The target is a bacterial PD(D/E)XK endonuclease domain-containing protein.

Target sequence: MHSLNKGKMGELAVQKSLIEQGYNIYAPVVDSDQVDLVVELTSGTMKRVQIKTVTELKRGTSIEVSLTKYKNTNRIDVVAVYFLPKNIIAYYPYDNSHALSLAITTGKNNQTKNRKWFYSYDRFPEFS

Starting minibinder sequence: MTKIEKLKAQAGDMLPFEVADKYADAMGIEDFDLVLEAYYQIPEDTSQEELIDELEKKIEELRQ

The two are predicted to dock like this:
């Protein structure tokens, strides 16, 4: 699969999932490397989404994405991670980190305490 | 207690990539690409607690 197609697959998957969940969503008219989608909450509040498509696990267990270009920019609210091999999506409320990692499988030593799991973020976050 | 000492105490509860993120914050490193370069040279079986010391060592090597 070509790299341009993988990114588009992620955008379409996230759009489809959010529409199925009943959200009004909006796409930017001008192509931007910051905001890929805007989600309207039931309150009327708008949330800015960056979509990342991931095709492989790191360390055999987890997704790893760099978020350095978004740090301290105040330009995004949610990172939606599309993990293409399983066709699953995580919606992570952005916390101004350089990086995001979410576990999909158990590690070598089976440590699970306080671990951030991909499947725990399967719904768009609440904001209140 | 220093920011690094706090991170070492908490690292076992974090995913490795999260440790690298917090390491950059604790050390005041603005260039996260440098941290990433170091991170991906460290053996995958390195514990989260050991990862902090290995990051320091690798970053120092890369800055030469």
């Amino acid at each position: 699969m070509h790299s341009l197609n993988k990114g588009k697959m992620g955008e379409l998957a996230v759009q489809k999932s959010l529409i199925e969940q009943g959200y009004n969503i909006y796409a930017p008219v001008v192509d931007s490397d910051q905001v890929d989608l805007v989600v309207e909450l039931t309150s009327g509040t708008m949330k800015r989404v960056q979509i990342k498509t991931v095709t492989e696990l790191k360390r055999g267990t987890s997704i790893e994405v760099s978020l350095t270009k978004y740090k301290n920019t105040n330009r995004i609210d949610v990172v939606a991670v599309y993990f293409l091999p399983k066709n699953i999506i995580a919606y992570y409320p952005y916390d101004n980190s350089h990086a995001l990692s979410l576990a999909i499988t158990t590690g070598k030593n089976n440590q699970t305490k306080n671990r951030k799991w991909f499947y725990s973020y399967d719904r768009f976050p609440e904001f209140s | 207690m220093t920011k690094i000492e706090k991170l070492k105490a908490q690292a076992g509860d974090m995913l490795p990539f999260e440790v690298a993120d917090k390491y950059a914050d604790a050390m005041g490193i603005e260039d996260f690409d440098l941290v990433l370069e170091a991170y991906y040279q460290i053996p995958e079986d390195t514990s989260q607690e050991e990862l902090i010391d290995e990051l320091e060592k690798k970053i120092e090597e890369l800055r030469q």

All structures and binding effects described here are computed predictions, not experimental findings.

The first candidate, F17M, was predicted to bind less strongly than the starting design, which served as the reference. In the binder's second helix, F17 lay against target E64, V65, A99 and S101. Methionine lost the contact with V65, and binder D21 stopped packing against target A99. A flexible chain probably filled this patch less well than a broad, rigid ring.

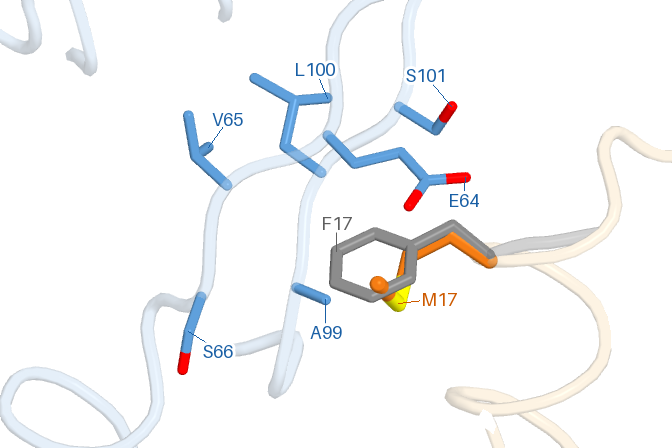
F17M, with the old side chain in gray, the new one in orange, and target residues including E64, V65, A99 and S101 in blue. Only one of the repeated predictions is pictured each time, with dashes for its possible hydrogen bonds; the discussion ignores those that don't recur across predictions.

Benchmarked against the reference, I29K ranked far lower for predicted binding. Binder I29, in a loop, only grazed target H98, yet the lysine variant could not be placed on the target with confidence. So slight a contact does not explain so large a loss.

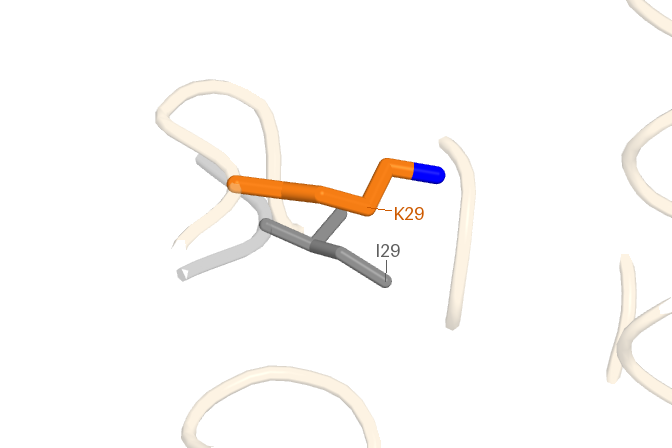
I29K, with no target residue near enough to be drawn.

Modeling suggested that L15S greatly loosened binding relative to the reference. This loop leucine nestled against target S101, L102, A103 and R115, whereas serine gave no reliable bound arrangement. A small polar side chain probably could not replace the nonpolar surface that leucine buried.

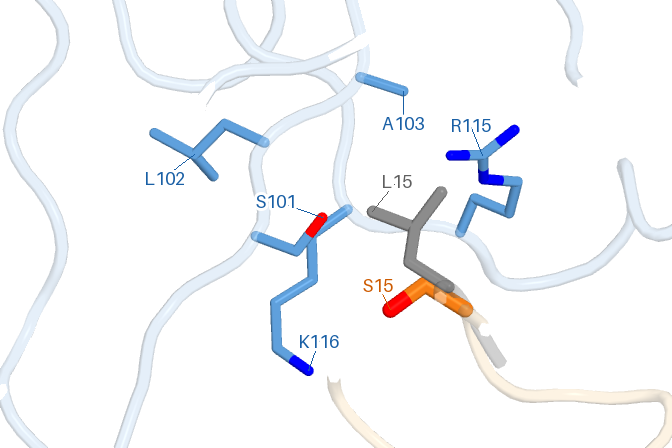
L15S beside target S101, L102, A103, R115 and K116.

The D21E candidate was predicted to bind far more weakly than the reference. From the second helix, D21 touched target S97, H98 and A99, hydrogen bonding to the H98 side chain and the backbone of H98 and A99. Glutamate kept the charge but left the complex uncertain. Backbone partners have little freedom to move, so the extra methylene may have spoiled the geometry.

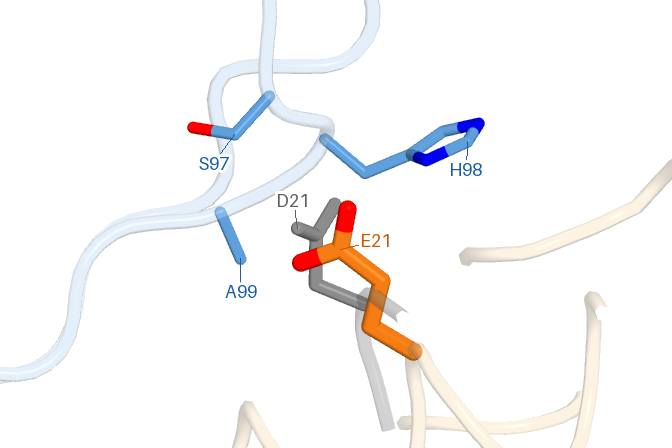
D21E beside target S97, H98 and A99.

Compared with the reference, D25G ranked much lower for computed binding. Binder D25, also in the second helix, formed a salt bridge with target K71, and no dependable complex emerged with glycine. Glycine both removes the charge and tends to destabilize helices, and either effect could have contributed.

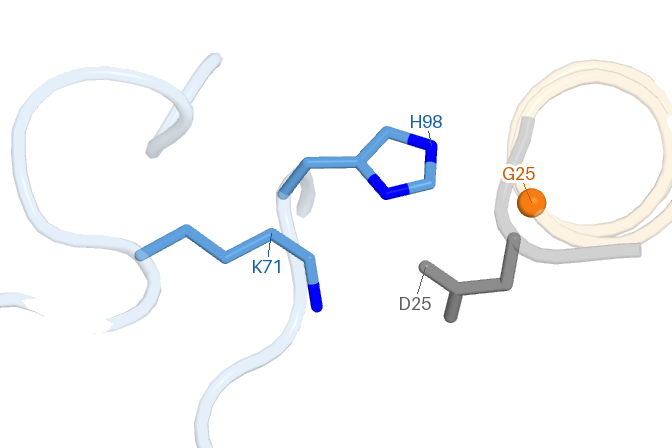
D25G near target K71 and H98.

The model indicated that D21M loosened binding sharply versus the reference. The variant had no trustworthy placement. Methionine is longer than aspartate and lacks its oxygens, so it presumably could not sustain the hydrogen bonds to target H98 and A99.

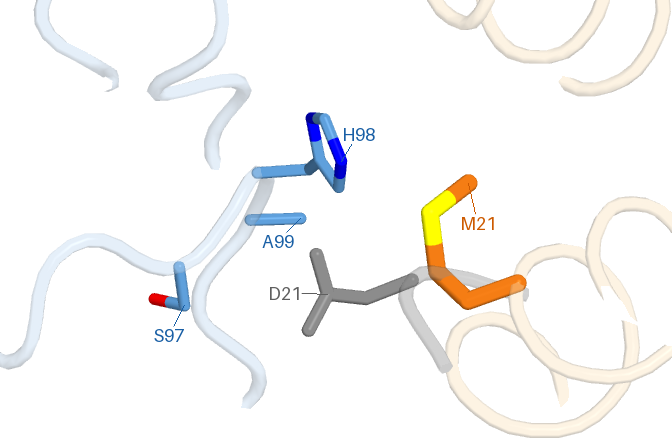
D21M with target S97, H98 and A99.

With D21Q, binding was predicted to be far weaker than that of the reference. Glutamine can form hydrogen bonds, but its position relative to target H98 and A99 remained unresolved. Together with glutamate and methionine, it suggested that this site had little room for a longer side chain, whatever its polarity.

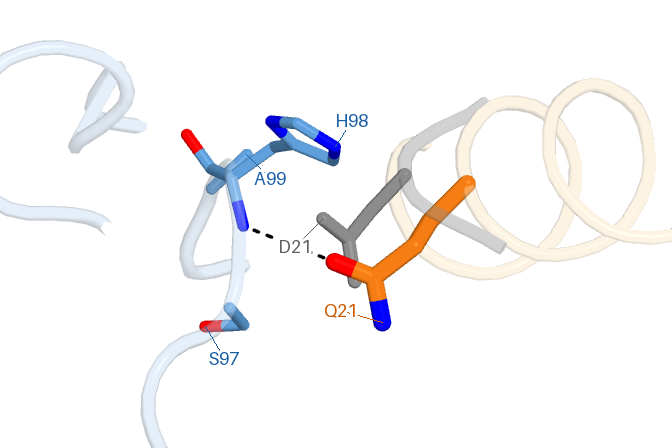
D21Q next to target S97, H98 and A99.

Set against the reference, F32N ranked far lower for predicted binding. In the binder's third helix, F32 rested on target T68, H98 and A99. Asparagine yielded no credible complex, plausibly because a small amide could not cover the surface that the ring had covered.

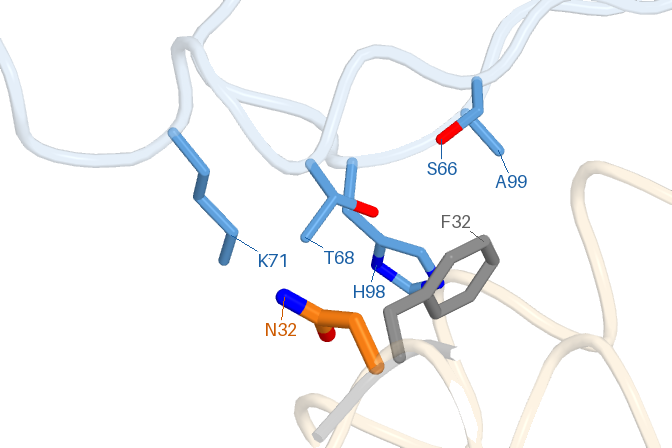
F32N among target S66, T68, K71, H98 and A99.

Modeling suggested that F17R greatly weakened binding compared with the reference. The ring's packing against target E64, V65, A99 and S101 gave way to an uncertain arrangement. Although arginine might in principle pair with E64, burying a charge beside V65 and A99 was probably costly.

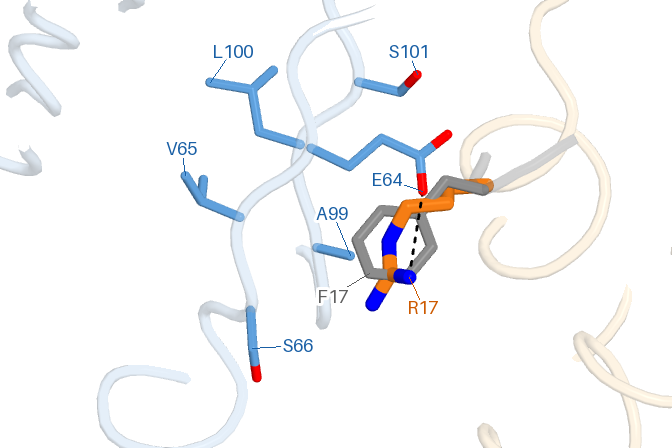
F17R with target residues including E64, V65, A99 and S101.

The Y40R candidate was predicted to bind more strongly than the reference, and it became the new reference. Y40, in the third helix, had hydrogen bonded to target E64, while arginine made no consistent target contact in this model. A general attraction to the acidic E64 was possible, but the contacts did not explain the gain.

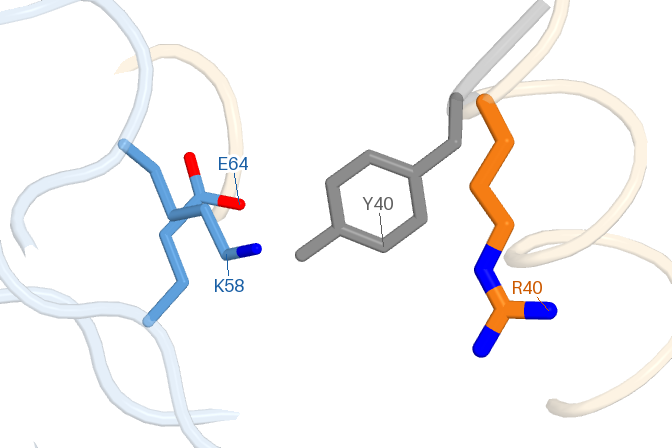
Y40R near target K58 and E64.

Benchmarked against the Y40R reference, Q10I/D21S ranked higher for predicted binding, and both changes were carried forward. Position 10, in the first helix, had no lasting contact with the target before or after. S21 kept the hydrogen bonds to the backbone of target H98 and A99 and still packed against A99, while giving up aspartate's other contacts. This fitted a preference for a short polar side chain at position 21, although neither change was tested alone and neither can take the credit.

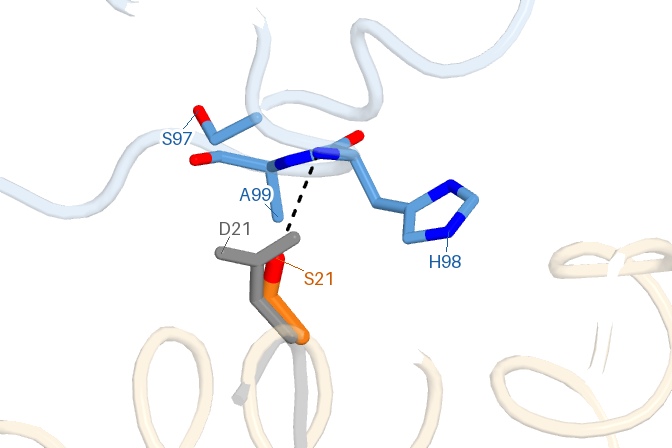
D21S beside target S97, H98 and A99.

The model suggested that A24G/L51I loosened binding severely versus the updated reference. A24, in the second helix, only brushed target H98, and L51, in the fourth, had no regular contact with the target. The variant could not be positioned reliably. Glycine's flexibility or isoleucine's branching near the backbone may have disturbed the binder's own helices, but the pair left the cause open.

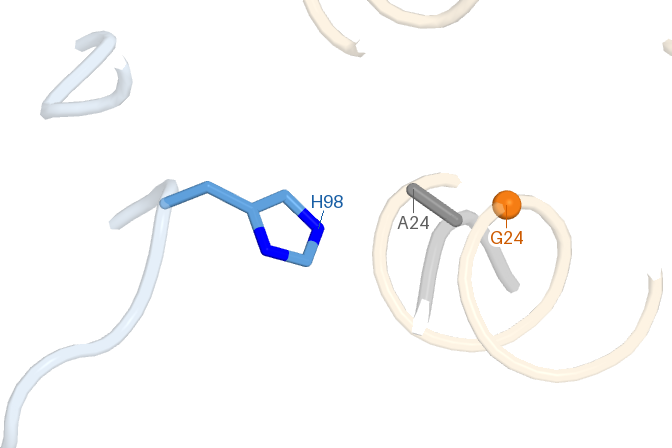
A24G near target H98.

The F32I/E44L candidate was predicted to bind far less strongly than the reference. It replaced both the ring lying on target T68, H98 and A99 and the loop residue E44, which leaned on target R59 and hydrogen bonded to it through the backbone. No convincing complex resulted. Losing the ring would fit the F32N result, though the change at position 44 could also have mattered.

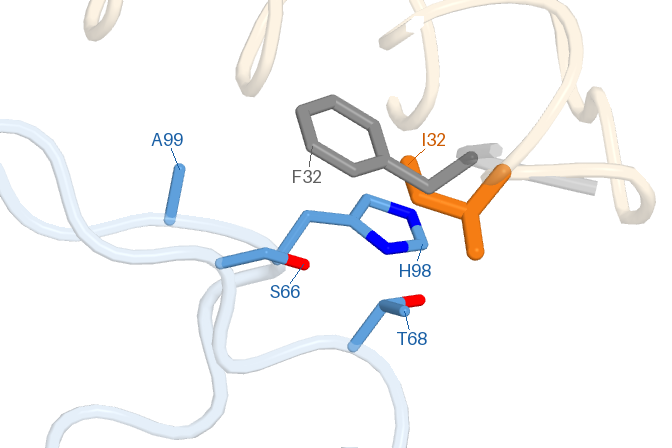
F32I, laid onto the earlier design's pose, with target S66, T68, H98 and A99.

Relative to the reference, F32Y/E44F ranked much lower for computed binding. Tyrosine preserved the aromatic ring, yet the binding arrangement was again uncertain. Its hydroxyl may have fitted poorly against target T68, H98 and A99, or replacing the binder's acidic E44 beside the target's basic R59 may have hurt both this candidate and the previous one.

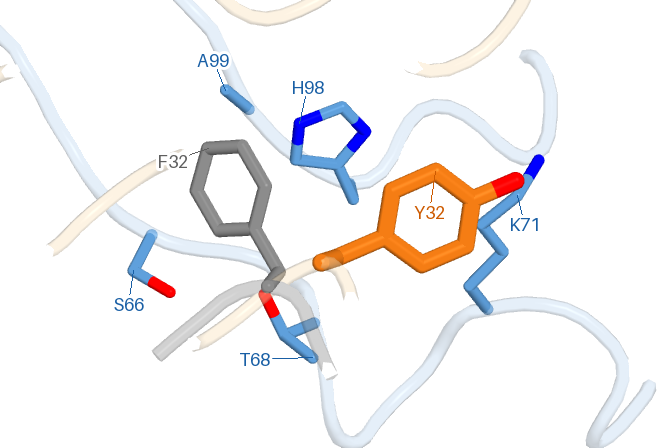
F32Y among target S66, T68, K71, H98 and A99.

The modeled complex suggested that Q48T left binding about the same, so the reference was kept. Q48, in the fourth helix, had only skimmed target R115, and threonine made no persistent contact. Elsewhere, binder L15 gained packing against target S62. Binder R40 lost a salt bridge to target E64 and an unfavorable approach to target K58, both present in the reference by this stage. These shifts may have roughly canceled.

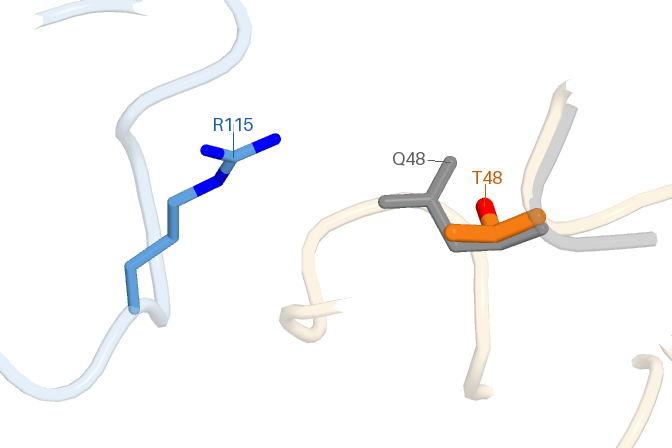
Q48T near target R115.

The Q48N candidate was predicted to bind more strongly than the reference and replaced it. Asparagine also gave up the faint contact with target R115 without forming a steady new one. Binder L15 again reached target S62, while binder Y39 stopped packing against target R59. Because threonine had produced the same S62 contact without a gain, that contact alone did not explain the improvement.

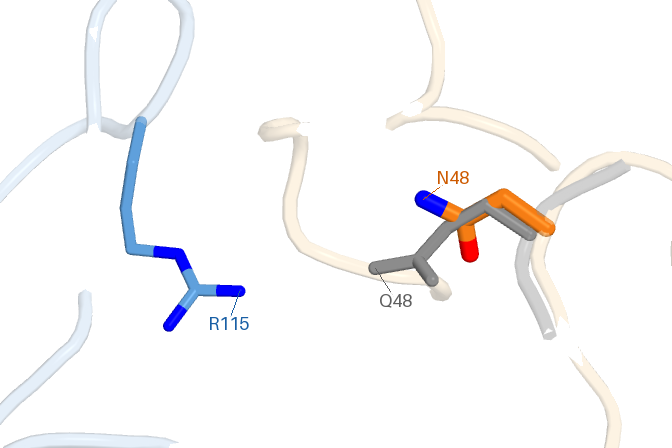
Q48N beside target R115.

Against the reference that now carried Q48N, D13H/T46D ranked far lower for predicted binding. Binder D13, in a loop, had lain against target T112 and N114 and made a backbone hydrogen bond with R115, while binder T46, in another loop, scarcely met target R59. The variant had no dependable placement. A bulkier, less acidic residue at position 13 may have suited that basic target loop poorly, but T46D could not be ruled out.

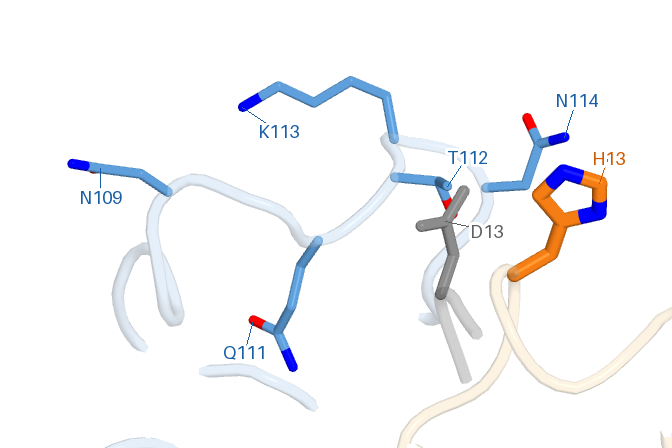
D13H with target N109, Q111, T112, K113 and N114.

The best design overall carried Q10I/D21S/Y40R/Q48N. It ranked far above the starting design for predicted binding, and its interface was modeled with confidence.

Final sequence: MTKIEKLKAIAGDMLPFEVASKYADAMGIEDFDLVLEAYRQIPEDTSNEELIDELEKKIEELRQ

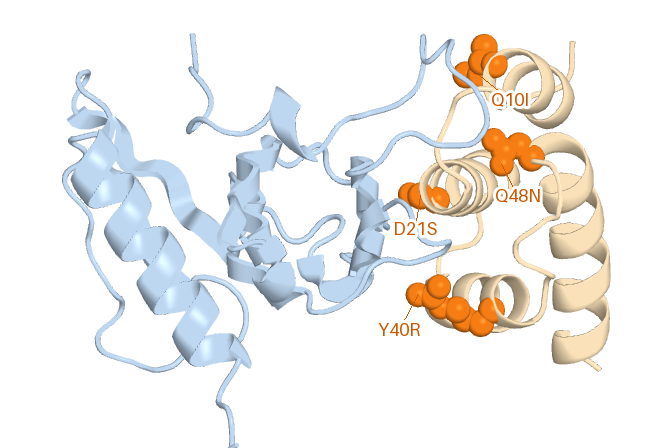
The whole final complex, with the target in pale blue, the binder in pale orange, and the side chains that differ from the start as orange spheres.

For this target, the predictions favored large nonpolar side chains at the heart of the interface: binder L15 against target S62, S101 to A103 and R115; binder F17 against target E64, V65, A99 and S101; and binder F32 against target T68, H98 and A99. Beside them, binder position 21 was best served by a short polar residue, aspartate or serine, able to hydrogen bond to the backbone of target H98 and A99.

Around that center, the favored design paired acidic residues with the target's basic ones, placing binder D25 at K71, E18 at K116 and E44 at R59, while binder Y39 hydrogen bonded to target R59 and E64. Of these, only D25 was changed on its own. Arginine at binder position 40 and asparagine at 48 were also favored, for reasons the contacts left unclear.

The predictions argued against longer side chains at binder position 21, polar or charged replacements at 15, 17 and 32, and even methionine at 17. They also disfavored glycine at 25 and lysine at 29, the latter a warning that a residue with little target contact is not necessarily free to change.